Reading a nanobody interface on an Hpt domain protein

A tryptophan stands out on the helical face of this target, surrounded by nonpolar side chains and several glutamates. The target is an Hpt domain-containing protein from Poseidonocella sedimentorum, and the binder is a nanobody of 120 residues. All the structures here are predictions, and the verdicts on binding are computed from them rather than measured.

Target sequence: MGKVSELRRTECAGLEAAPLEILTRVLDPYQAEEVLCNALEELAVRLGHLERICAARDEAGIRMAASGVSKVAGRLGMIRLVQVAGDLQQSLSNDDQVARAAIEARLMRLGEASLMAFWERQEYGC

Starting nanobody sequence: DVQLVESGGGLVQAGGSLGLSCAASGTIASFNAMGWYRQAPGKQREMVATSMSSNSEFYADSAKGRFTISRDNAKNTVYLQMNSLKPEDTAVYYCNYRQFGGGGRPLSYWGQGTQVTVSS

A model of the two together, with the target as the first chain:
């Protein structure tokens, strides 16, 4: 629950380490920031795609879009987002449309909250 | 490359209501966030409410139940309806717009701010 948890409190935090900290162990600061920003932009694109696919009720598309979110979230250390993306994929084996819709909404909200948390970090420094 | 025009604000008695609006113009990304932050004298600027281009909404605890954010994507305009205003809501309210730029770079734009004063 270190300093990273403050930026991620807009939803229940599930991050074990700040993505930037992980990257700076391997890359110089500018390379790490570029990798992080590119991955965050990719997450935003995938969340937008997921929203459209969910609105269209395209189950095969939802599975693929959720997998895409999970992969990017995993690279960023967003453990809660990975878990919810997995829950959505698993829910496609069920006939409960209400439960699936709730998980879809939670995934979008958590993903967008995660993006907002990183934008807040950029505003307040480091 | 994004310009924000804020309107609304003013003086209102405690318990009253006030509406704010903010229109964004220029090069608008399809994925963005718009909303309001506020800053009272001697305090840090804080998020009040944010609306994503997807229409997802986020509120500070102090705003929940009293403030409502809404968004018109066709006009790139966001609205904040503030009800049950209290003296502690007195602050300068700033419109904020956020997007990703080229190469994933986060970009943030701020309005000039509008004063909201709530008298007891």
């Amino acid at each position: 629950m270190g300093k990273v948890s403050e930026l991620r409190r807009t939803e229940c935090a599930g991050l074990e380490a700040a993505p930037l900290e992980i990257l700076t162990r391997v890359l110089d600061p500018y390379q790490a920031e570029e990798v992080l920003c590119n991955a965050l932009e990719e997450l935003a694109v995938r969340l937008g795609h997921l929203e459209r696919i969910c609105a269209a009720r395209d189950e095969a598309g939802i599975r693929m879009a959720a997998s895409g979110v999970s992969k990017v979230a995993g690279r960023l250390g967003m453990i809660r987002l990975v878990q919810v993306a997995g829950d959505l994929q698993q829910s496609l084996s069920n006939d409960d449309q209400v439960a699936r819709a709730a998980i879809e909404a939670r995934l979008m909200r958590l993903g967008e909250a995660s993006l907002m948390a990183f934008w807040e970090r950029q505003e307040y420094g480091c | 490359d994004v310009q924000l025009v804020e309107s609304g604000g003013g003086l209102v008695q405690a318990g009253g209501s006030l509406g704010l609006s903010c229109a964004a113009s220029g090069t608008i990304a399809s994925f963005n966030a718009m909303g309001w932050y506020r800053q009272a004298p001697g305090k840090q600027r804080e998020m009040v409410a944010t609306s994503m281009s997807s229409n997802s909404e986020f509120y500070a605890d102090s705003a929940k139940g009293r403030f409502t954010i809404s968004r018109d994507n066709a006009k790139n305009t966001v609205y904040l309806q503030m009800n049950s205003l209290k003296p502690e809501d007195t602050a300068v309210y700033y419109c904020n717009y956020r997007q990703f730029g080229g190469g994933g770079r986060p970009l943030s734009y701020w309005g000039q701010g509008t004063q909201v004063t709530v008298s007891s």

Numbering runs sequentially along each chain, with no antibody scheme. The tryptophan is the target's W119. Each trial mutates the nanobody and is compared with the parent sequence, meaning the best design up to that point.

The first trial is S56H, in CDR2, where the serine hydrogen-bonds to the target's E112. Is the predicted binding tighter, looser or the same? Looser. The variant has no reliable placement on the target, so its contacts cannot be read. A histidine ring may be too bulky to offer a hydrogen bond from where the serine does.

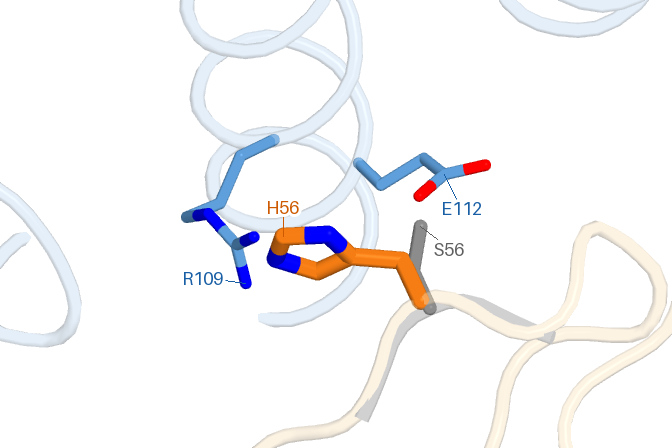
S56H laid onto the parent's pose near target R109 and E112, with the old side chain gray, the new one orange and target residues blue. Here and below, any dashes link polar atoms that lie close in one sampled model; the text follows the consensus of the predictions, so the two can differ.

F58L changes a CDR2 phenylalanine that rests against the target's E112, A113 and M116. Is it predicted to be a gain-of-affinity mutation? No, the computed affinity falls, and the way the variant sits becomes uncertain. Leucine is still hydrophobic, but it probably covers this stretch of helix less well than a flat ring.

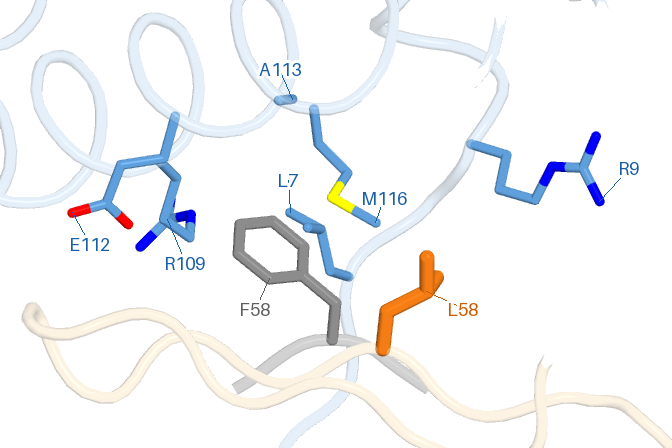
F58L with target residues including E112, A113 and M116.

Suppose Q99M replaces a CDR3 glutamine that only grazes the target's W119. Would the nanobody be expected to bind more poorly? Yes, it would. Methionine also just grazes W119, while the binder shifts and its M52 gains contact with that tryptophan. These contacts do not explain the loss.

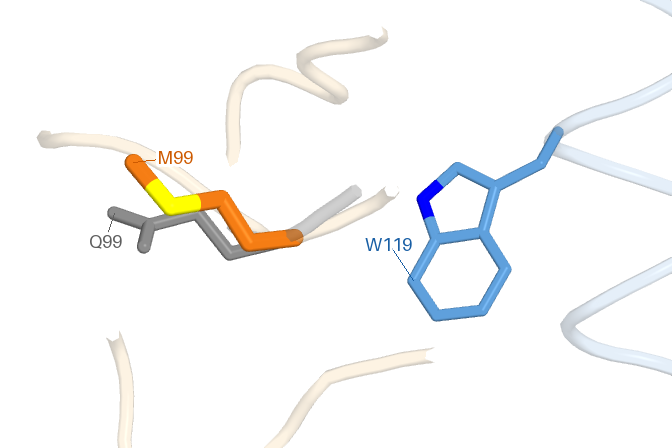
Q99M beside target W119.

The next trial combines S54A, F58Y and G102S. In CDR2, S54 hydrogen-bonds to the target's E112 and F58 lies against E112, A113 and M116, while G102 in CDR3 has no lasting contact. Does the variant at least match the parent sequence in predicted binding? No, it falls short, and it has no dependable pose. Alanine removes a hydrogen-bonding hydroxyl, tyrosine adds one beside a partly nonpolar patch, and serine restricts a flexible loop. Any of them could be responsible.

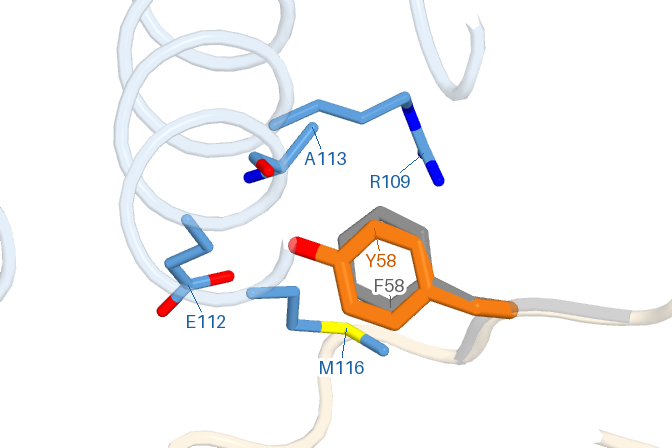
F58Y laid onto the parent's pose near target R109, E112, A113 and M116.

R98Y replaces a CDR3 arginine that lies against the target's W119, hydrogen-bonds to its backbone and forms a salt bridge with E120. Is predicted binding gained or reduced? Greatly reduced, and the variant's position on the target is unresolved. Tyrosine cannot form a salt bridge, and this particular pose may depend on the arginine's polar links.

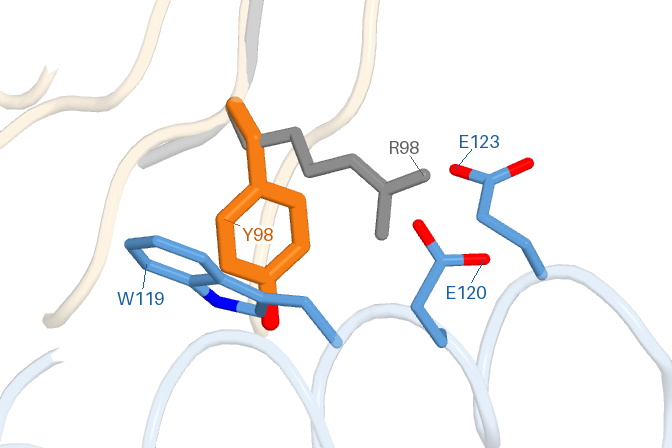
R98Y laid onto the parent's pose near target W119, E120 and E123.

S56R, F58L and P106N come together. S56 hydrogen-bonds to the target's E112, F58 covers E112, A113 and M116, and P106 in CDR3 touches Q122. Does this variant enhance the modelled binding? No, it reduces it sharply, leaving no trustworthy pose. F58L is already unfavorable alone, but the further drop cannot be divided between the other two mutations. Placing a positive charge near E112 is evidently not enough to rescue the set.

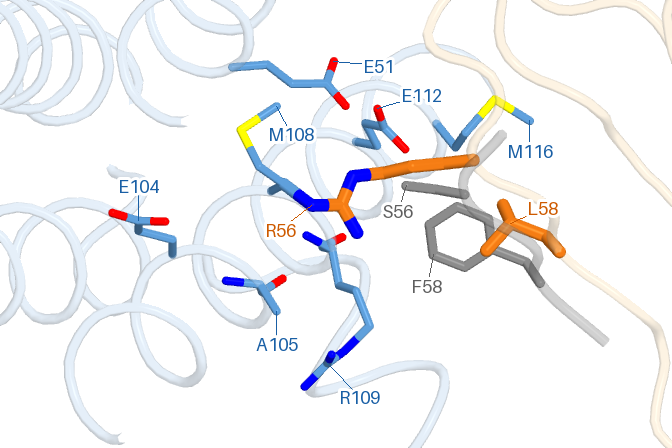
F58L and S56R with target residues including R109, E112 and M116.

S56N again replaces the serine that hydrogen-bonds to the target's E112. What is the predicted verdict: tighter, looser or the same? Tighter. Asparagine keeps the hydrogen bond, and the binder settles into a shifted pose. A compact polar side chain seems to suit this spot better than histidine, although the retained bond alone does not explain the gain over serine. S56N is carried forward into the parent sequence.

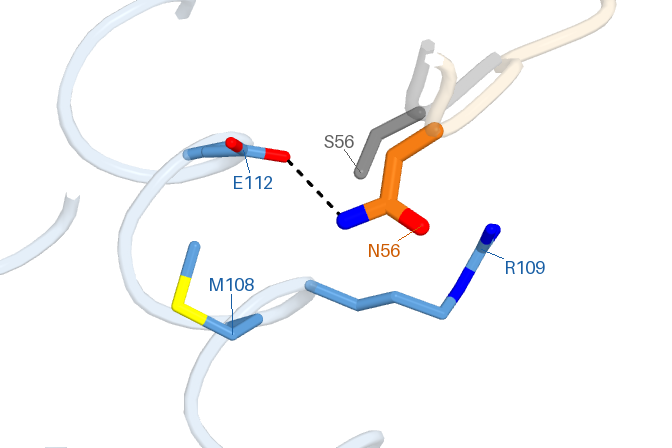
S56N with target M108, R109 and E112.

R98Y is now tried in this new parent sequence, where the arginine lies against the target's W119 and forms salt bridges with E120 and E123. Does the mutation raise the computed affinity? No, affinity is about unchanged. Tyrosine keeps the W119 contact and gives up both salt bridges. Its ring may compensate in the shifted pose, which would explain why a mutation so costly earlier is tolerated here. The parent sequence keeps R98.

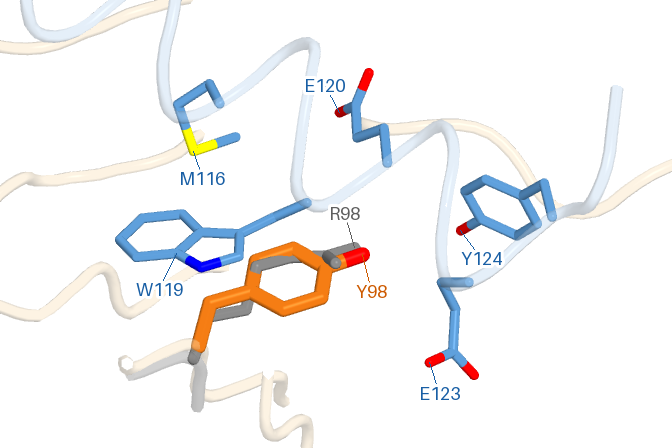
R98Y with target M116, W119, E120, E123 and Y124.

Suppose F100K replaces the CDR3 phenylalanine that nestles among the target's L40, E41, A44, L115 and W119. Would this be a poorer binder in the prediction? Yes, much poorer, with no well-defined placement. Lysine could in principle pair with E41, but the rest of this patch is nonpolar. Exchanging a ring that bridges two helices for a flexible, charged chain probably removes an anchor.

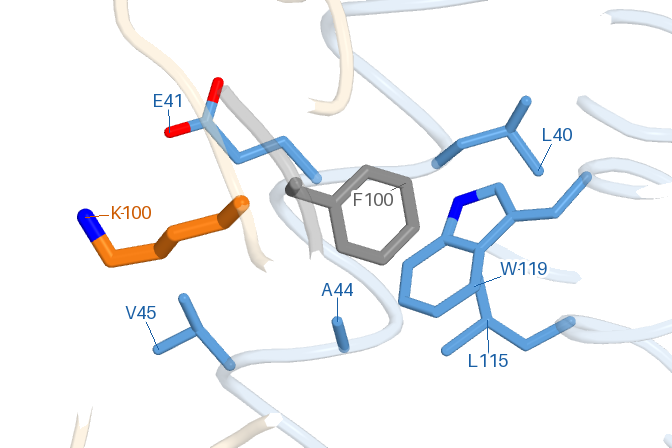
F100K with target L40, E41, A44, V45, L115 and W119.

The next trial makes F31I, S54G and N56S, which restores the original serine at 56. F31 in CDR1 touches the target's A44, L115 and W119, and both S54 and N56 hydrogen-bond to E112. Is the variant predicted to be at least as good as the parent sequence? Yes, and it surpasses it.

The pose shifts, and I31 lies against the target's A44, L47 and G48. G54 bonds to E112 through its backbone, while S56 rests against E112 and bonds to it through both backbone and side chain. Elsewhere, the binder's M52 reaches W119, and its M47 and G102 gain backbone hydrogen bonds to Y124 and E41 respectively. The binder's E57 loses a backbone bond to R109, and F58 leaves R109 and E112. Isoleucine may fit the shallow surface beside the target's alanine and glycine, and G54 may let CDR2 draw closer to E112, but no mutation can take the credit alone. All three are carried forward.

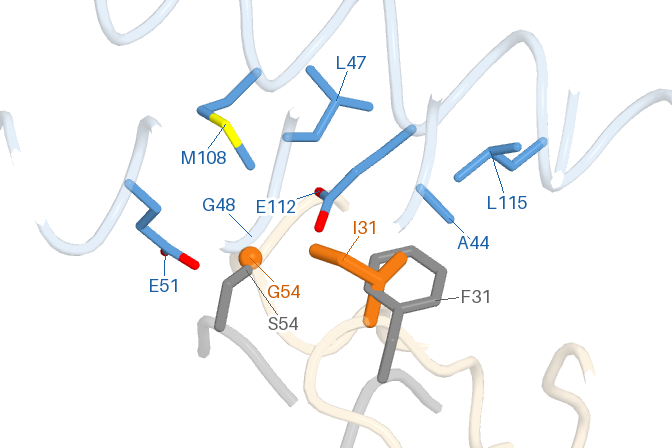
F31I and S54G with target residues including A44, L47, G48 and E112.

R98H comes next. In this parent sequence the arginine lies against the target's W119, hydrogen-bonds to its backbone and pairs with E123. Does the modelled binding gain or lose? It loses. Histidine still touches and hydrogen-bonds to W119, but the salt bridge goes and the binder moves. Its F100 gains the target's L115, while A33 leaves W119 and Y37 loses E120 and Y124. Since tyrosine manages without a salt bridge in one background, the loss may owe as much to this repositioning as to the missing charge.

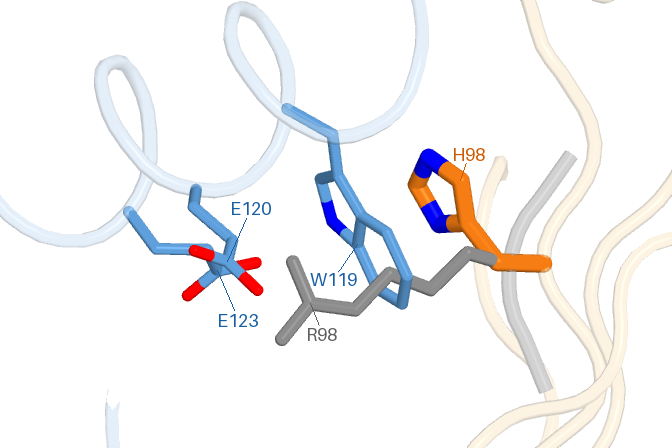
R98H with target W119, E120 and E123.

G54S, G101T and S108G are made together. G54 bonds through its backbone to the target's E112, while in CDR3 G101 only brushes E41 and S108 has no regular contact. Is this variant expected to enhance binding? No, it weakens it greatly. S54 still hydrogen-bonds to E112, T101 brushes E41, and G108 stays clear of the target. The binder's F100 and P106 gain L115 and W119 respectively, but I31 loses L47, and Y37 and M47 both lose Y124. Changing where the glycines fall may reshape the loops, though the effects cannot be separated.

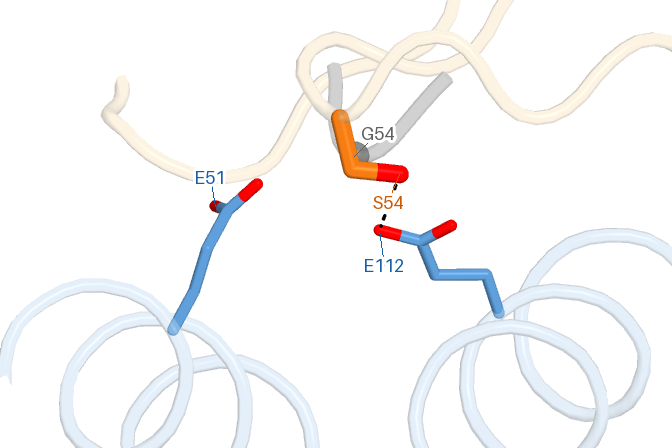
G54S with target E51 and E112.

S53Y enlarges a CDR2 serine that sits just within reach of the target's E51 and E112. Does the prediction come out tighter, looser or the same? Looser. The tyrosine merely skims E112. The binder's D61 picks up the target's K3, but I31 loses L47 and M47 loses its backbone bond to Y124. The ring finds no surface to cover and may disturb the fit elsewhere.

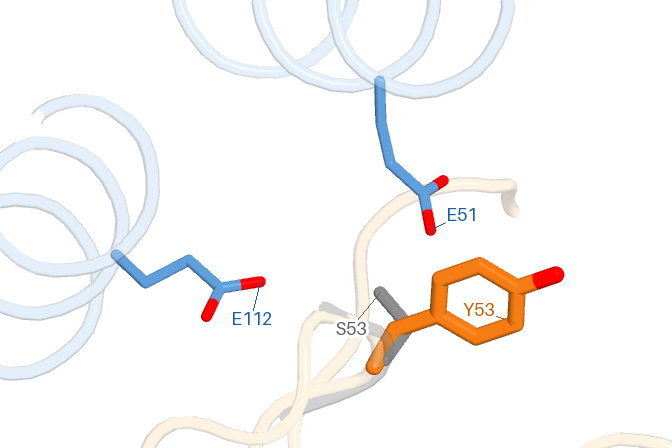
S53Y with target E51 and E112.

Another trial joins T50V, G104Y and P106H. T50 in CDR2 touches the target's M116. In CDR3, the backbone of G104 hydrogen-bonds to N38 and E41, and P106 rests on F118 and Q122. Does this set improve the predicted affinity? No, it lowers it. V50 keeps M116, Y104 touches E34 without the former backbone bonds, and H106 meets W119 and Q122. The binder's G103 also loses its bond to E41. New contacts from M52 to L115, and from F100 to C37 and L115, apparently do not compensate. The lost backbone bonds are a plausible cause, but no single mutation is isolated.

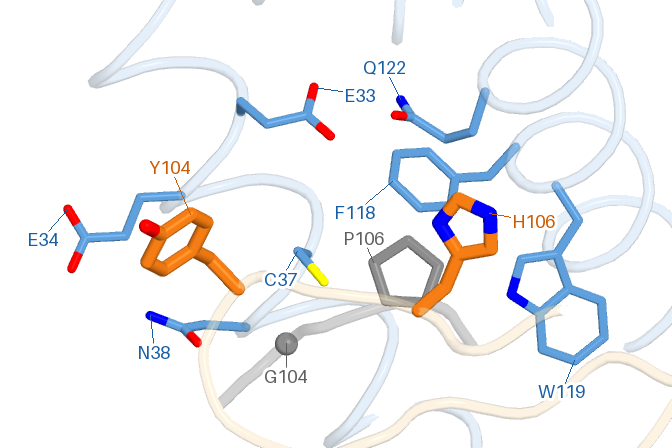
P106H and G104Y with target residues including E34, N38, F118, W119 and Q122.

Suppose A33P, G54S and G102R are all present. A33 in CDR1 touches the target's W119, and the backbones of G54 and G102 bond to E112 and E41 respectively. Would the modelled binder be poorer? Yes, by a wide margin. P33 keeps W119, but S54 only skims E51 and R102 finds no stable partner. The binder's S53 gains a bond to E112, M52 reaches L115 and F100 reaches C37, while Y37, R45 and M47 all lose Y124. Replacing the glycines may disrupt the backbone shapes that reach the glutamates, although the proline could also contribute.

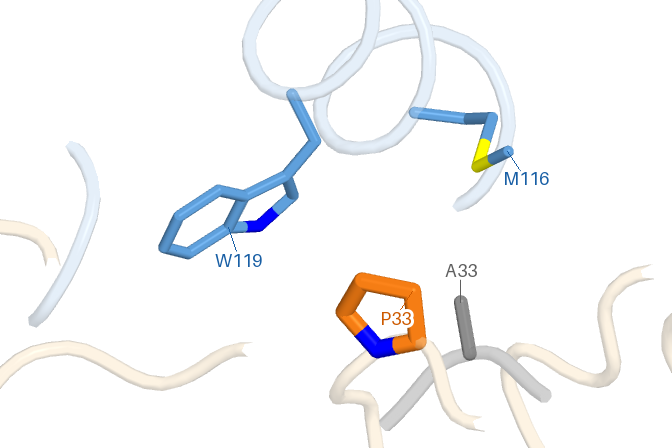
A33P with target M116 and W119.

The best design overall comes from the F31I, S54G and N56S trial, and differs from the start only by F31I and S54G. It is predicted to bind far better than the starting nanobody, with moderate confidence in the modelled interface.

Final nanobody sequence: DVQLVESGGGLVQAGGSLGLSCAASGTIASINAMGWYRQAPGKQREMVATSMSGNSEFYADSAKGRFTISRDNAKNTVYLQMNSLKPEDTAVYYCNYRQFGGGGRPLSYWGQGTQVTVSS

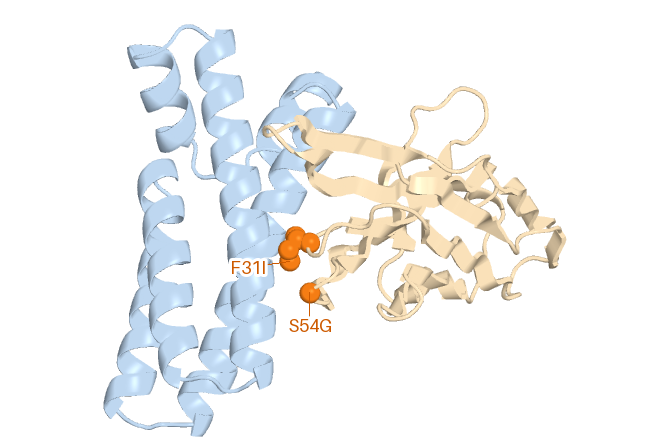
The final complex, with the target pale blue, the binder pale orange and the side chains that differ from the start as orange spheres.

The predictions favor a binder that covers the target's nonpolar patches and offers hydrogen bonds to the surrounding glutamates. The target's W119 is enclosed by the binder's A33, M52, R98 and F100. Aromatic rings are favored at binder position 100, against L40, A44, F118 and W119, and at 58, against A113 and M116. Isoleucine at 31 sits on A44, L47 and G48 in the best model. Arginine is the safest choice at 98, where it also pairs with E123, and tolerance of tyrosine depends on the background.

The target's E112 is best served by small residues, with glycine at binder position 54 and serine or asparagine at 56. The glycines at 102 to 104 present their backbone to E41, and G104 also reaches N38. The framework residues Y37, R45 and M47 hold the target's Y124, and several variants predicted to be weaker lose part of that grip. The predictions argue against lysine at 100, leucine at 58, histidine at 56 or 98, tyrosine at 53 and methionine at 99. They also suggest leaving the contacting glycines alone, though that evidence comes only from combined mutations.